The target is the tail assembly chaperone from Rothia.

Target sequence: MSEKNYAFTRTSDKKAAGGAPVVKVKLRGKTWQVDPAALDDAELMEQLLAIDEGNPKGMFSAVESLLGAEAKQDVFETLRDPETGRVPMTLFTGFFTDMMNALNPNS

Starting nanobody (VHH), numbered sequentially along the chain: QLQLVESGGGLVQAGGSLRLSCTASGSALYMGWFRQGPGKEREFVAYITVIGGSTYYADSVKGRFTISRDNAKNTLYLQMNSLKSEDTAVYYCAAIEFSNPLKSVWGKGTRVTVSS

Folding the sequences together gives this model.
């Protein structure tokens, strides 16, 4: 009787063979396949709460959980400064916040 | 900006029950309850994932408290049964919203006093 409320209603592409719903989000000139069900995770929520206390680990955990480890590396390479070889924290933070905002059912 | 409004606090006798509510002005990714007793640090009580509806509880309240959410109303509930004097605290609703996930959002709190 109880229904779990998923933030995203998917009428779009279900080509992800494993049955898991996938949302496509365009960020930084690329299309990312995002698994919003990964947000149903107590450890991730705890880490996200800690961001406001100065621990940024939750941002990295969210990107990995939502996109997967391989895609997270693609994010790092997309944001990497070719001059310094570094991934600026401001760009990663911006990617994270834009990704989360794109998952908002009201967006 | 997401707004959270708690209600339902009050004075209750030990062994009694109370239900807290927290109404959110919009969608949140996570919602939960924290509490701060007299002279104590704020502590986790319970939370629910908005996606999936999974629930989690502090050991001190398991079996006595039940968190739930009415998604249509953006309202979070905490049913508190078998209340004890150590449950006396200000109870806070907290959330993480999609549009500003770097900040947690907190309500003003509602006071619960459990008397013997």
């Amino acid at each position: 009787m109880s229904e779990k409320n998923y933030a995203f209603t998917r009428t779009s592409d279900k080509k992800a063979a494993g049955g898991a719903p996938v949302v496509k989000v365009k960020l930084r000139g690329k299309t990312w396949q995002v698994d919003p069900a990964a947000l149903d995770d107590a450890e991730l929520m705890e880490q996200l709460l800690a961001i406001d206390e100065g621990n940024p680990k939750g941002m990295f955990s969210a990107v990995e959980s939502l996109l997967g480890a391989e895609a997270k590396q693609d994010v790092f390479e997309t944001l990497r400064d070719p001059e310094t070889g570094r991934v600026p924290m401001t760009l990663f933070t911006g990617f994270f916040t834009d990704m989360m905002n794109a998952l908002n059912p009201n967006s | 900006q997401l707004q959270l409004v708690e209600s339902g606090g009050g004075l209750v006798q030990a062994g009694g029950s109370l239900r807290l509510s927290c109404t959110a002005s919009g969608s949140a990714l996570y919602m939960g309850w924290f509490r701060q007793g007299p002279g104590k640090e704020r502590e986790f009580v319970a939370y629910i994932t908005v996606i999936g509806g999974s629930t989690y509880y502090a050991d001190s309240v398991k079996g006595r408290f039940t968190i739930s959410r009415d998604n249509a109303k953006n309202t979070l509930y905490l049913q508190m049964n078998s209340l004890k004097s150590e449950d006396t605290a200000v109870y806070y609703c907290a959330a993480i919203e999609f549009s500003n996930p770097l900040k947690s959002v907190w309500g003003k709190g509602t006071r619960v006093t459990v008397s013997s």

All structures here are predicted, and every statement about binding comes from scoring their interfaces, not from measurement.

Problem: What happens when the starting nanobody, the first parent, takes F98V and L102Y together?

Solution: Predicted binding is greatly reduced, and the parent stays. In the parent, binder F98 rests against target L103, N104 and P105, while binder L102 sits among target I51, M59, T93, F96 and T97. The variant has no reliable modelled pose, so its contacts cannot be read. Valine removes a broad ring from one site and tyrosine adds a bulky, polar-tipped ring to the other, but this pair alone cannot show which matters.

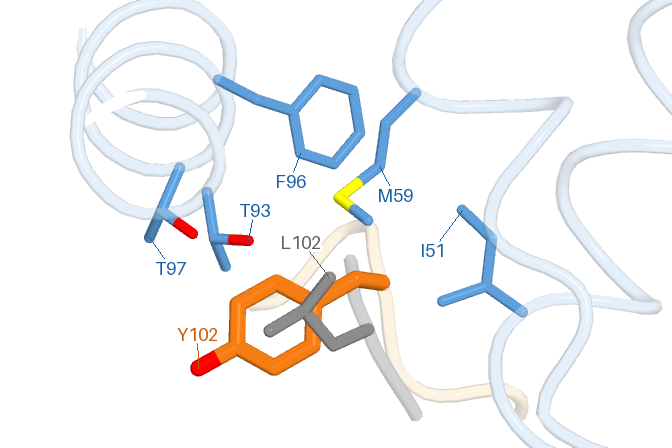
L102Y is shown with target I51, M59, T93, F96 and T97, with the old side chain in gray, the new one in orange and target residues in blue. Each close-up shows one of several predicted models, with close polar atoms joined by dashes; some don't hold up in repeat predictions, and the text doesn't count them.

Problem: How does S27L, which exchanges a small polar side chain for a larger nonpolar one, compare with the parent?

Solution: The mutation is predicted to be neutral and is not kept. Binder S27 only grazes target N104 and N106, whereas leucine lies against P105 in the same loop. A new nonpolar contact does not necessarily bring a net gain.

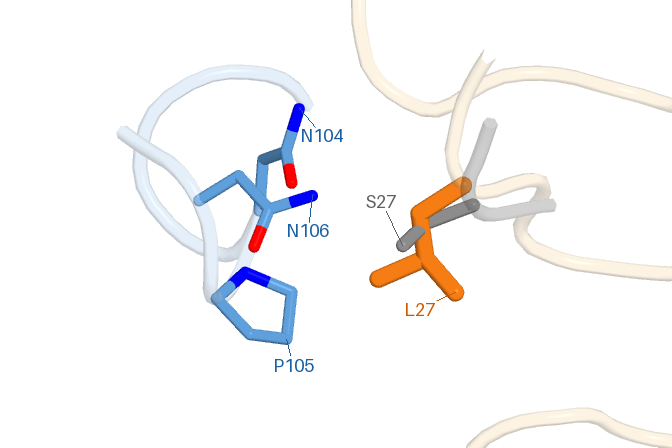
S27L is shown beside target N104, P105 and N106.

Problem: G53D puts a negative charge where the binder has no side chain. What is the effect?

Solution: Predicted binding is essentially unchanged, so the parent remains. Neither glycine nor aspartate keeps a consistent contact with the target, which probably explains why the added size and charge matter so little.

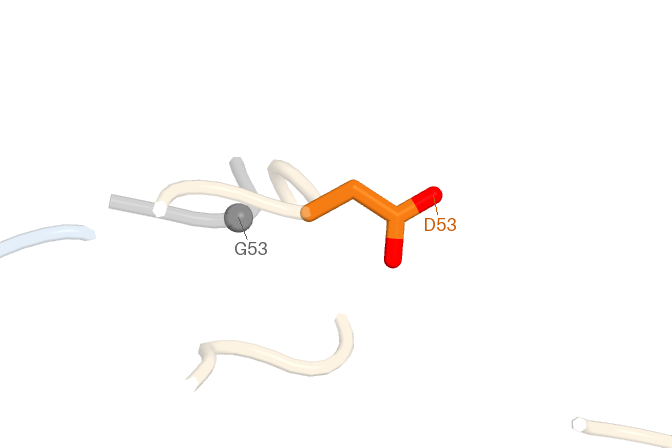
G53D is shown with no target residue near enough to be drawn.

Problem: I51L and L102I each replace a binder side chain with its isomer. How does the pair fare?

Solution: The predicted effect is neutral, and neither mutation is carried forward. Binder residue 51 trades its contacts with target P36 and L39 for one with P105. At binder position 102, isoleucine still meets target I51, T93 and F96 but no longer reaches M59 or T97. Keeping an aliphatic group in this largely hydrophobic patch may be enough, although opposing effects of the two mutations could also cancel.

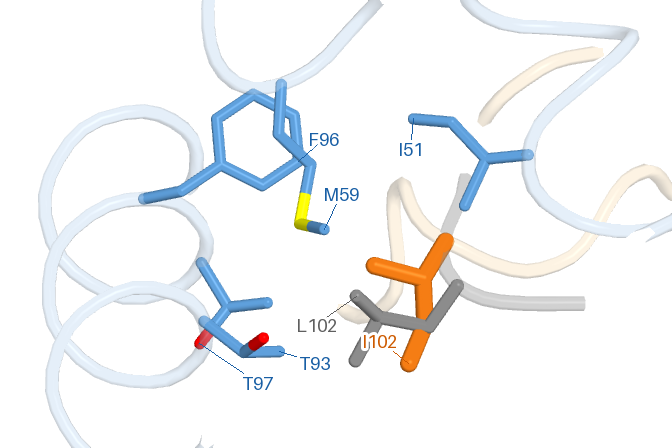
L102I is shown among target I51, M59, T93, F96 and T97.

Problem: What follows when F98N replaces an aromatic ring with a small amide?

Solution: Predicted binding is weaker, and F98 stays. The phenylalanine spans target L103, N104 and P105. Asparagine forms a hydrogen bond to the backbone of target M100, but of the original partners it retains only N104. The new bond apparently does not repay the loss of nonpolar packing against leucine and proline.

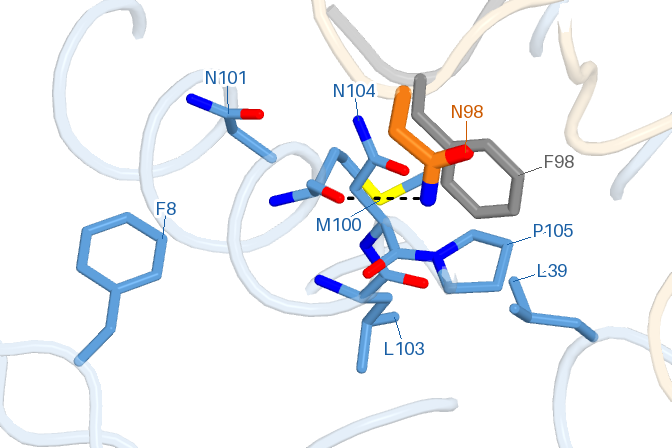
F98N is shown with nearby target residues, including M100, L103, N104 and P105.

Problem: What does F98V do on its own, with binder L102 left in place?

Solution: The predicted effect is strongly negative, and the variant is set aside. It cannot be placed on the target with confidence, so this mutation is sufficient for a loss like that seen with L102Y alongside it. Valine is hydrophobic, but it is probably too short to cover target L103, N104 and P105 as the ring does. The effect of L102Y alone remains unknown.

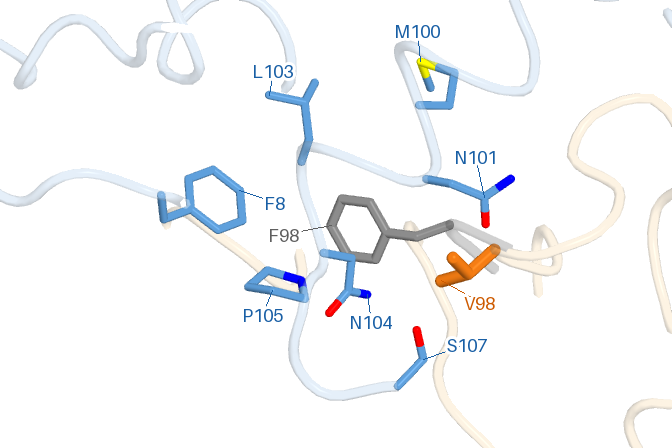
F98V is shown with surrounding target residues, including M100, N101, L103, N104 and P105.

Problem: Tyrosine and arginine can both donate hydrogen bonds. How does Y30R compare with the parent?

Solution: It is far inferior by the score, and the parent is retained. Binder Y30 hydrogen-bonds to the backbone of target L39 while packing against L39, M45 and L48. No dependable pose emerges with arginine. A likely reason is that a flexible, charged side chain is a poor substitute for a flat ring among leucines and methionine.

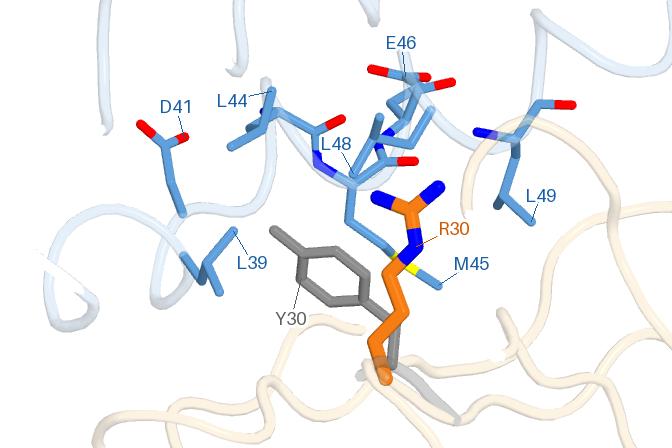
Y30R is overlaid on the parent's pose, near target residues including L39, M45, E46 and L48.

Problem: S27R and S104R turn two binder serines into arginines. What is the result?

Solution: Predicted binding is improved, and this variant becomes the parent. Where S27 only skims the target, R27 lies against P105 and uses its own backbone to hydrogen-bond to N106. Binder S104 offers a hydrogen bond to target D52; R104 bonds to D52 through its backbone and forms salt bridges with D52 and E53. It also packs against target L49 and D52 and hydrogen-bonds to the L49 backbone, while binder Y47 gains contact with L49. Matching a long cation to an acidic patch is a plausible source of the gain, but neither mutation is tested alone, so the credit belongs to the pair.

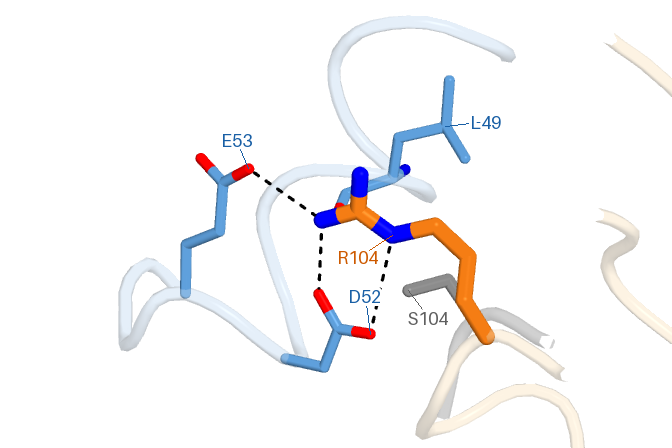
S104R is shown with target L49, D52 and E53.

Problem: In this new parent, I96L moves a side-chain branch one carbon farther from the backbone. Does it matter?

Solution: The mutation is predicted to be beneficial and is carried forward. Binder I96 touches target L48 and L49, whereas L96 touches just L48. Leucine may fit more comfortably against this hydrophobic helix face, but the contacts themselves do not explain the gain.

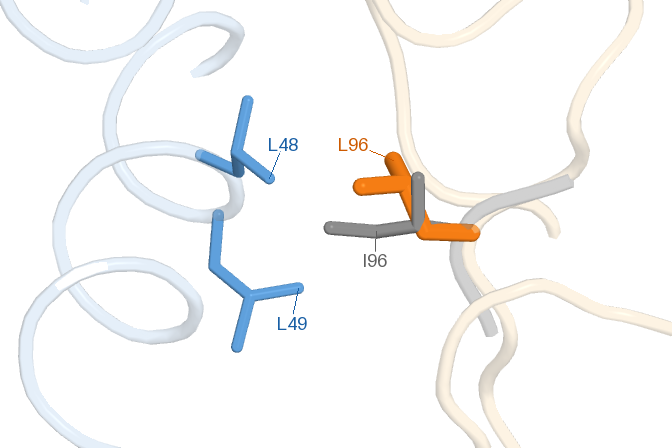
I96L is shown next to target L48 and L49.

Problem: What is the effect of Y30K, which offers an aliphatic chain ending in an amine?

Solution: Predicted binding is much weaker, so Y30 stays. The variant yields no trustworthy pose to set against tyrosine's packing on target L39, M45 and L48 and its bond to the L39 backbone. As with arginine, the result suggests that a flexible cation cannot replace the ring and hydroxyl on this nonpolar surface.

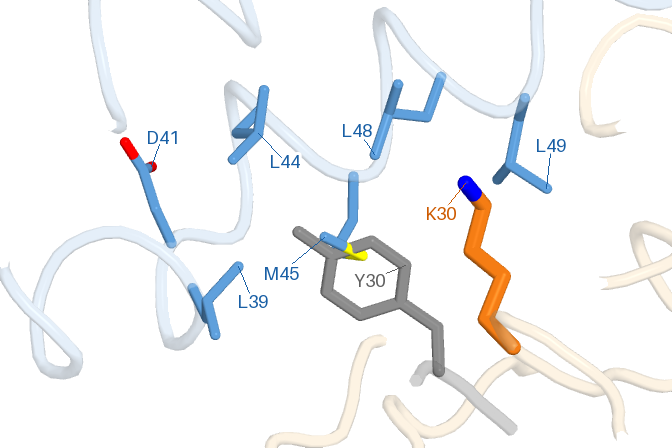
Y30K is shown with target L39, D41, L44, M45, L48 and L49.

Problem: How does the parent respond to G26E combined with F98N?

Solution: The pair is predicted to be highly deleterious and is dropped. Binder G26 makes only glancing contact with target N106. In this parent, F98 lies against target M100, L103, N104 and P105 and shares a backbone-to-backbone hydrogen bond with N101. The variant's placement is too uncertain to give contacts. F98N is a reasonable suspect given its earlier result, but G26E may add to the loss.

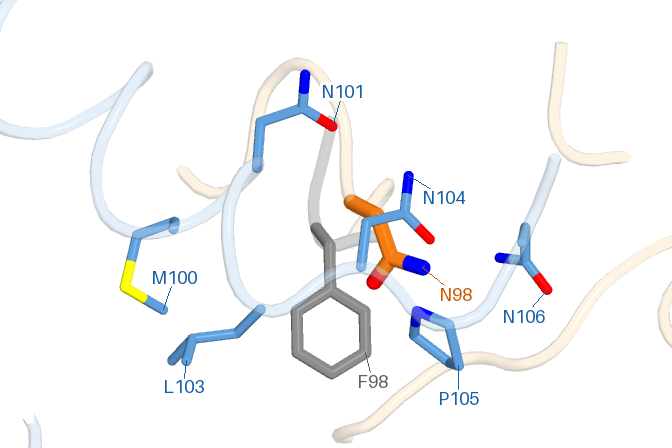
F98N is overlaid on the parent's pose, with target M100, N101, L103, N104, P105 and N106.

Problem: I51D adds an acid to the binder, and S54G removes a small polar side chain. What do they do together?

Solution: Predicted binding is sharply reduced, and the parent stands. Binder I51 normally rests on target P36 and L39, and binder S54 hydrogen-bonds to target D40. No convincing complex is modelled for the variant. Aspartate could be repelled by D40, while glycine gives up the hydroxyl and may loosen the loop, but these possibilities cannot be separated here.

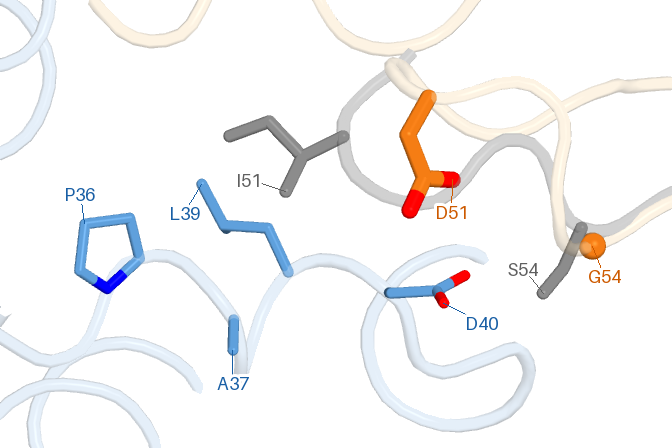
I51D and S54G are overlaid on the parent's pose, beside target P36, A37, L39 and D40.

Problem: F98H exchanges one aromatic ring for another. How does the variant rank?

Solution: By the score it is far inferior, and phenylalanine is kept. With histidine, the binder has no well-defined position on the target. Its smaller, more polar ring presumably cannot reproduce the packing against target M100, L103, N104 and P105. Taken with valine and asparagine, it suggests that this site favors a side chain that is both large and nonpolar.

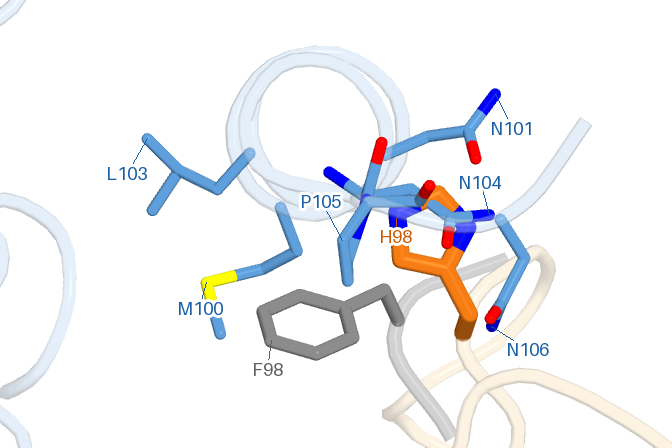
F98H is overlaid on the parent's pose, among target M100, N101, L103, N104, P105 and N106.

Problem: What happens when P101G replaces the most constrained residue type with the most flexible?

Solution: The predicted effect is large and negative, so P101 remains. The proline nestles against target F96, T97 and M100, whereas glycine offers only a backbone hydrogen bond to T97, and the binder shifts. Binder R27 moves its backbone bond from target N106 to N104, and binder F98 picks up packing with target F96 and a backbone bond to N101. Meanwhile, binder T49 and Y56 lose their packing against target D40 and A42, respectively. Proline probably supplies both a compact nonpolar surface and a restraint on the loop's shape.

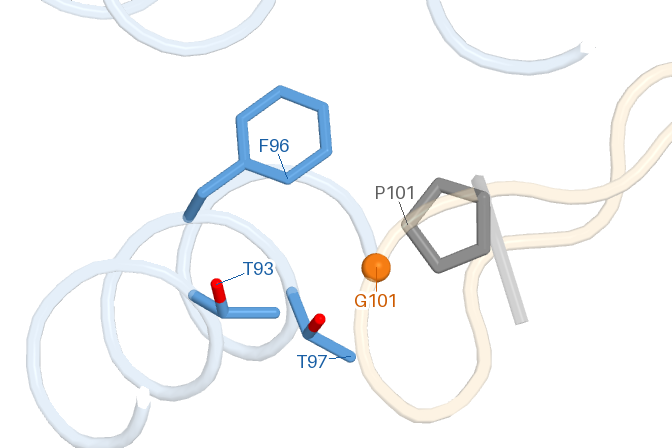
P101G is shown with target T93, F96 and T97, with the parent binder laid onto the variant's pose.

Problem: Y30Q and Y47V replace two binder tyrosines, one with an amide and one with a small aliphatic group. What is the outcome?

Solution: Predicted binding is far weaker, and neither mutation is kept. In the parent, Y30 engages target L39, M45 and L48, and Y47 covers the adjoining M45 and L49. The variant cannot be positioned reliably. Removing both rings likely leaves much of this hydrophobic surface uncovered. The other position 30 variants cast suspicion on Y30Q, but its share is not isolated from that of Y47V.

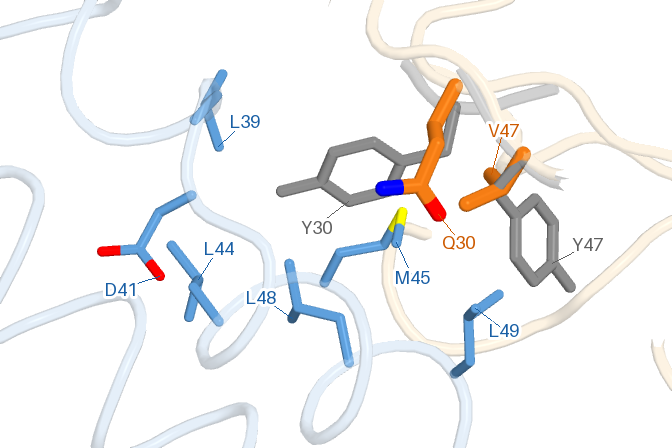
Y30Q and Y47V are overlaid on the parent's pose, with target L39, D41, L44, M45, L48 and L49.

Problem: How does P101L, which supplies a larger hydrophobic side chain, compare with the parent?

Solution: It is predicted to be strongly deleterious, and the parent is unchanged. Proline fits against target F96, T97 and M100, but leucine gives no credible pose. Since both a smaller and a larger replacement fare badly, proline's ring shape or backbone constraint seems to matter more than hydrophobicity alone.

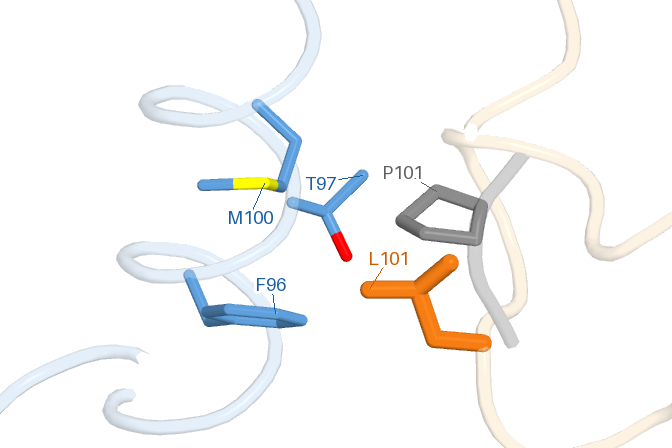
P101L is shown against target F96, T97 and M100.

Problem: I51K places a positive charge at a nonpolar binder position. What does that do?

Solution: Predicted binding is about the same, and isoleucine is retained. Lysine gives up the packing against target P36 and L39 and only brushes D40. Binder T49 and L96 gain contacts with target M45 and L49, respectively. Binder S54 loses its hydrogen bond to target D40, and binder Y56 and F98 lose contact with target A42 and M100, respectively. Neither the isoleucine packing nor the serine bond appears indispensable, so the earlier I51D and S54G result may owe more to negative charge or loop flexibility.

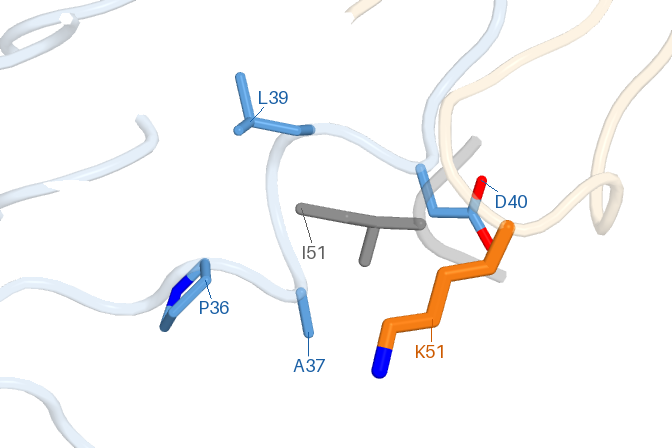
I51K is shown near target P36, A37, L39 and D40.

Problem: L29I keeps the side chain's size and moves its branch closer to the backbone. What is the effect?

Solution: Predicted binding is much stronger, and the variant becomes the parent. Binder L29 touches target L39 and M100, whereas I29 touches only L39, and binder L96 also loses its contact with target L48. These changes do not account for the improvement. Isoleucine might help set the shape of the loop beside binder Y30, but that is conjecture.

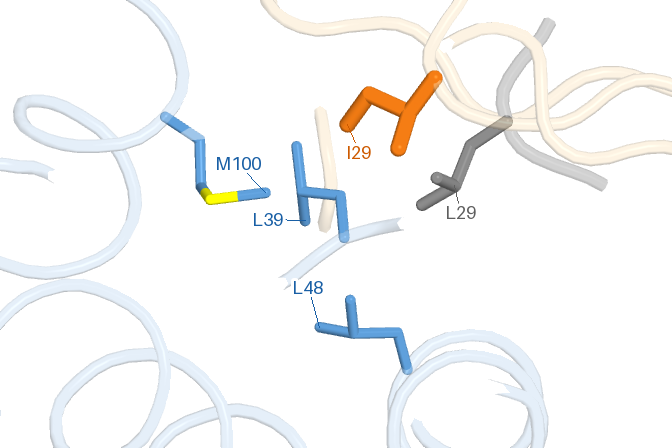
L29I is shown with target L39, L48 and M100.

Problem: With I29 now in the parent, how does P101L fare?

Solution: The predicted effect is again strongly negative, and proline stays. The parent's P101 still sits against target F96, T97 and M100, and the leucine variant again lacks a reliable pose. The preference for proline holds with either isomer at binder position 29.

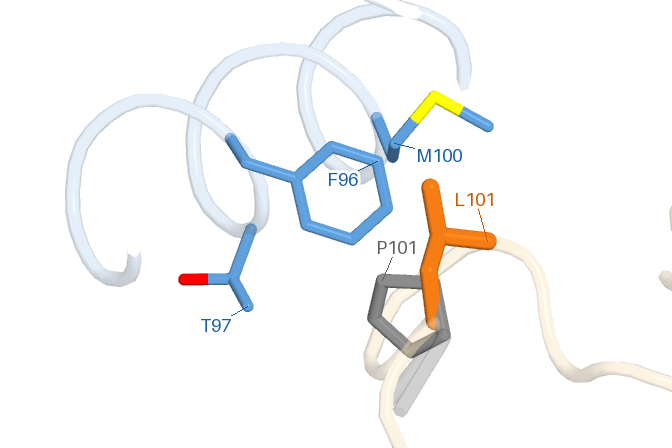
P101L is overlaid on the parent's pose, beside target F96, T97 and M100.

The best design of the series carries S27R, L29I, I96L and S104R. It is far superior to the starting nanobody by the score, and its interface is predicted with confidence.

Final sequence: QLQLVESGGGLVQAGGSLRLSCTASGRAIYMGWFRQGPGKEREFVAYITVIGGSTYYADSVKGRFTISRDNAKNTLYLQMNSLKSEDTAVYYCAALEFSNPLKRVWGKGTRVTVSS

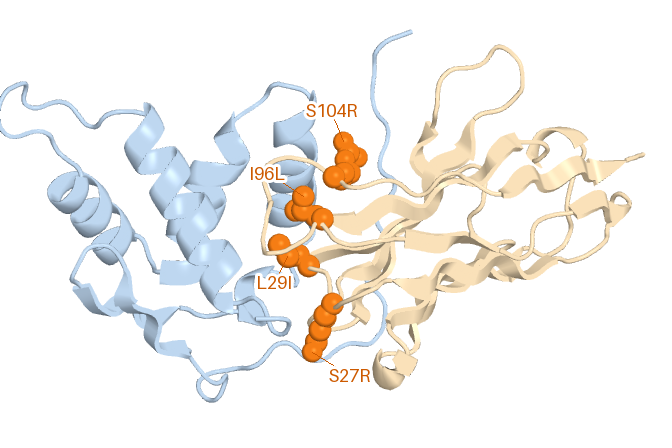
The whole final complex is shown with the target in pale blue, the binder in pale orange and the side chains that differ from the start as orange spheres.

Against this target, the predictions favor a binder that covers the hydrophobic helix surfaces with closely fitted side chains. The clearest preferences are tyrosine at binder position 30, for target L39, M45 and L48; phenylalanine at 98, for target M100 and L103 through P105; and proline at 101, for target F96, T97 and M100. Binder L102 fills the patch around target I51, M59 and F96, where isoleucine also appears tolerable. Binder Y47 and Y56 extend the cover over target A42, M45 and L49, though their individual worth is untested. Isoleucine is favored at binder position 29 and leucine at 96, for reasons the contacts do not reveal.

Around this core, the predictions favor polar partners for the target's acids. Binder R104 pairs with target D52 and E53 and is favored jointly with R27, which lies at target P105 and N106. Binder T49 and S54 hydrogen-bond to target D40. There is some latitude at binder position 53, which accepts aspartate, and at 51, which accepts lysine. The predictions disfavor a flexible cation at binder position 30, a smaller or more polar residue at 98, glycine or leucine at 101, and aspartate at 51 combined with glycine at 54.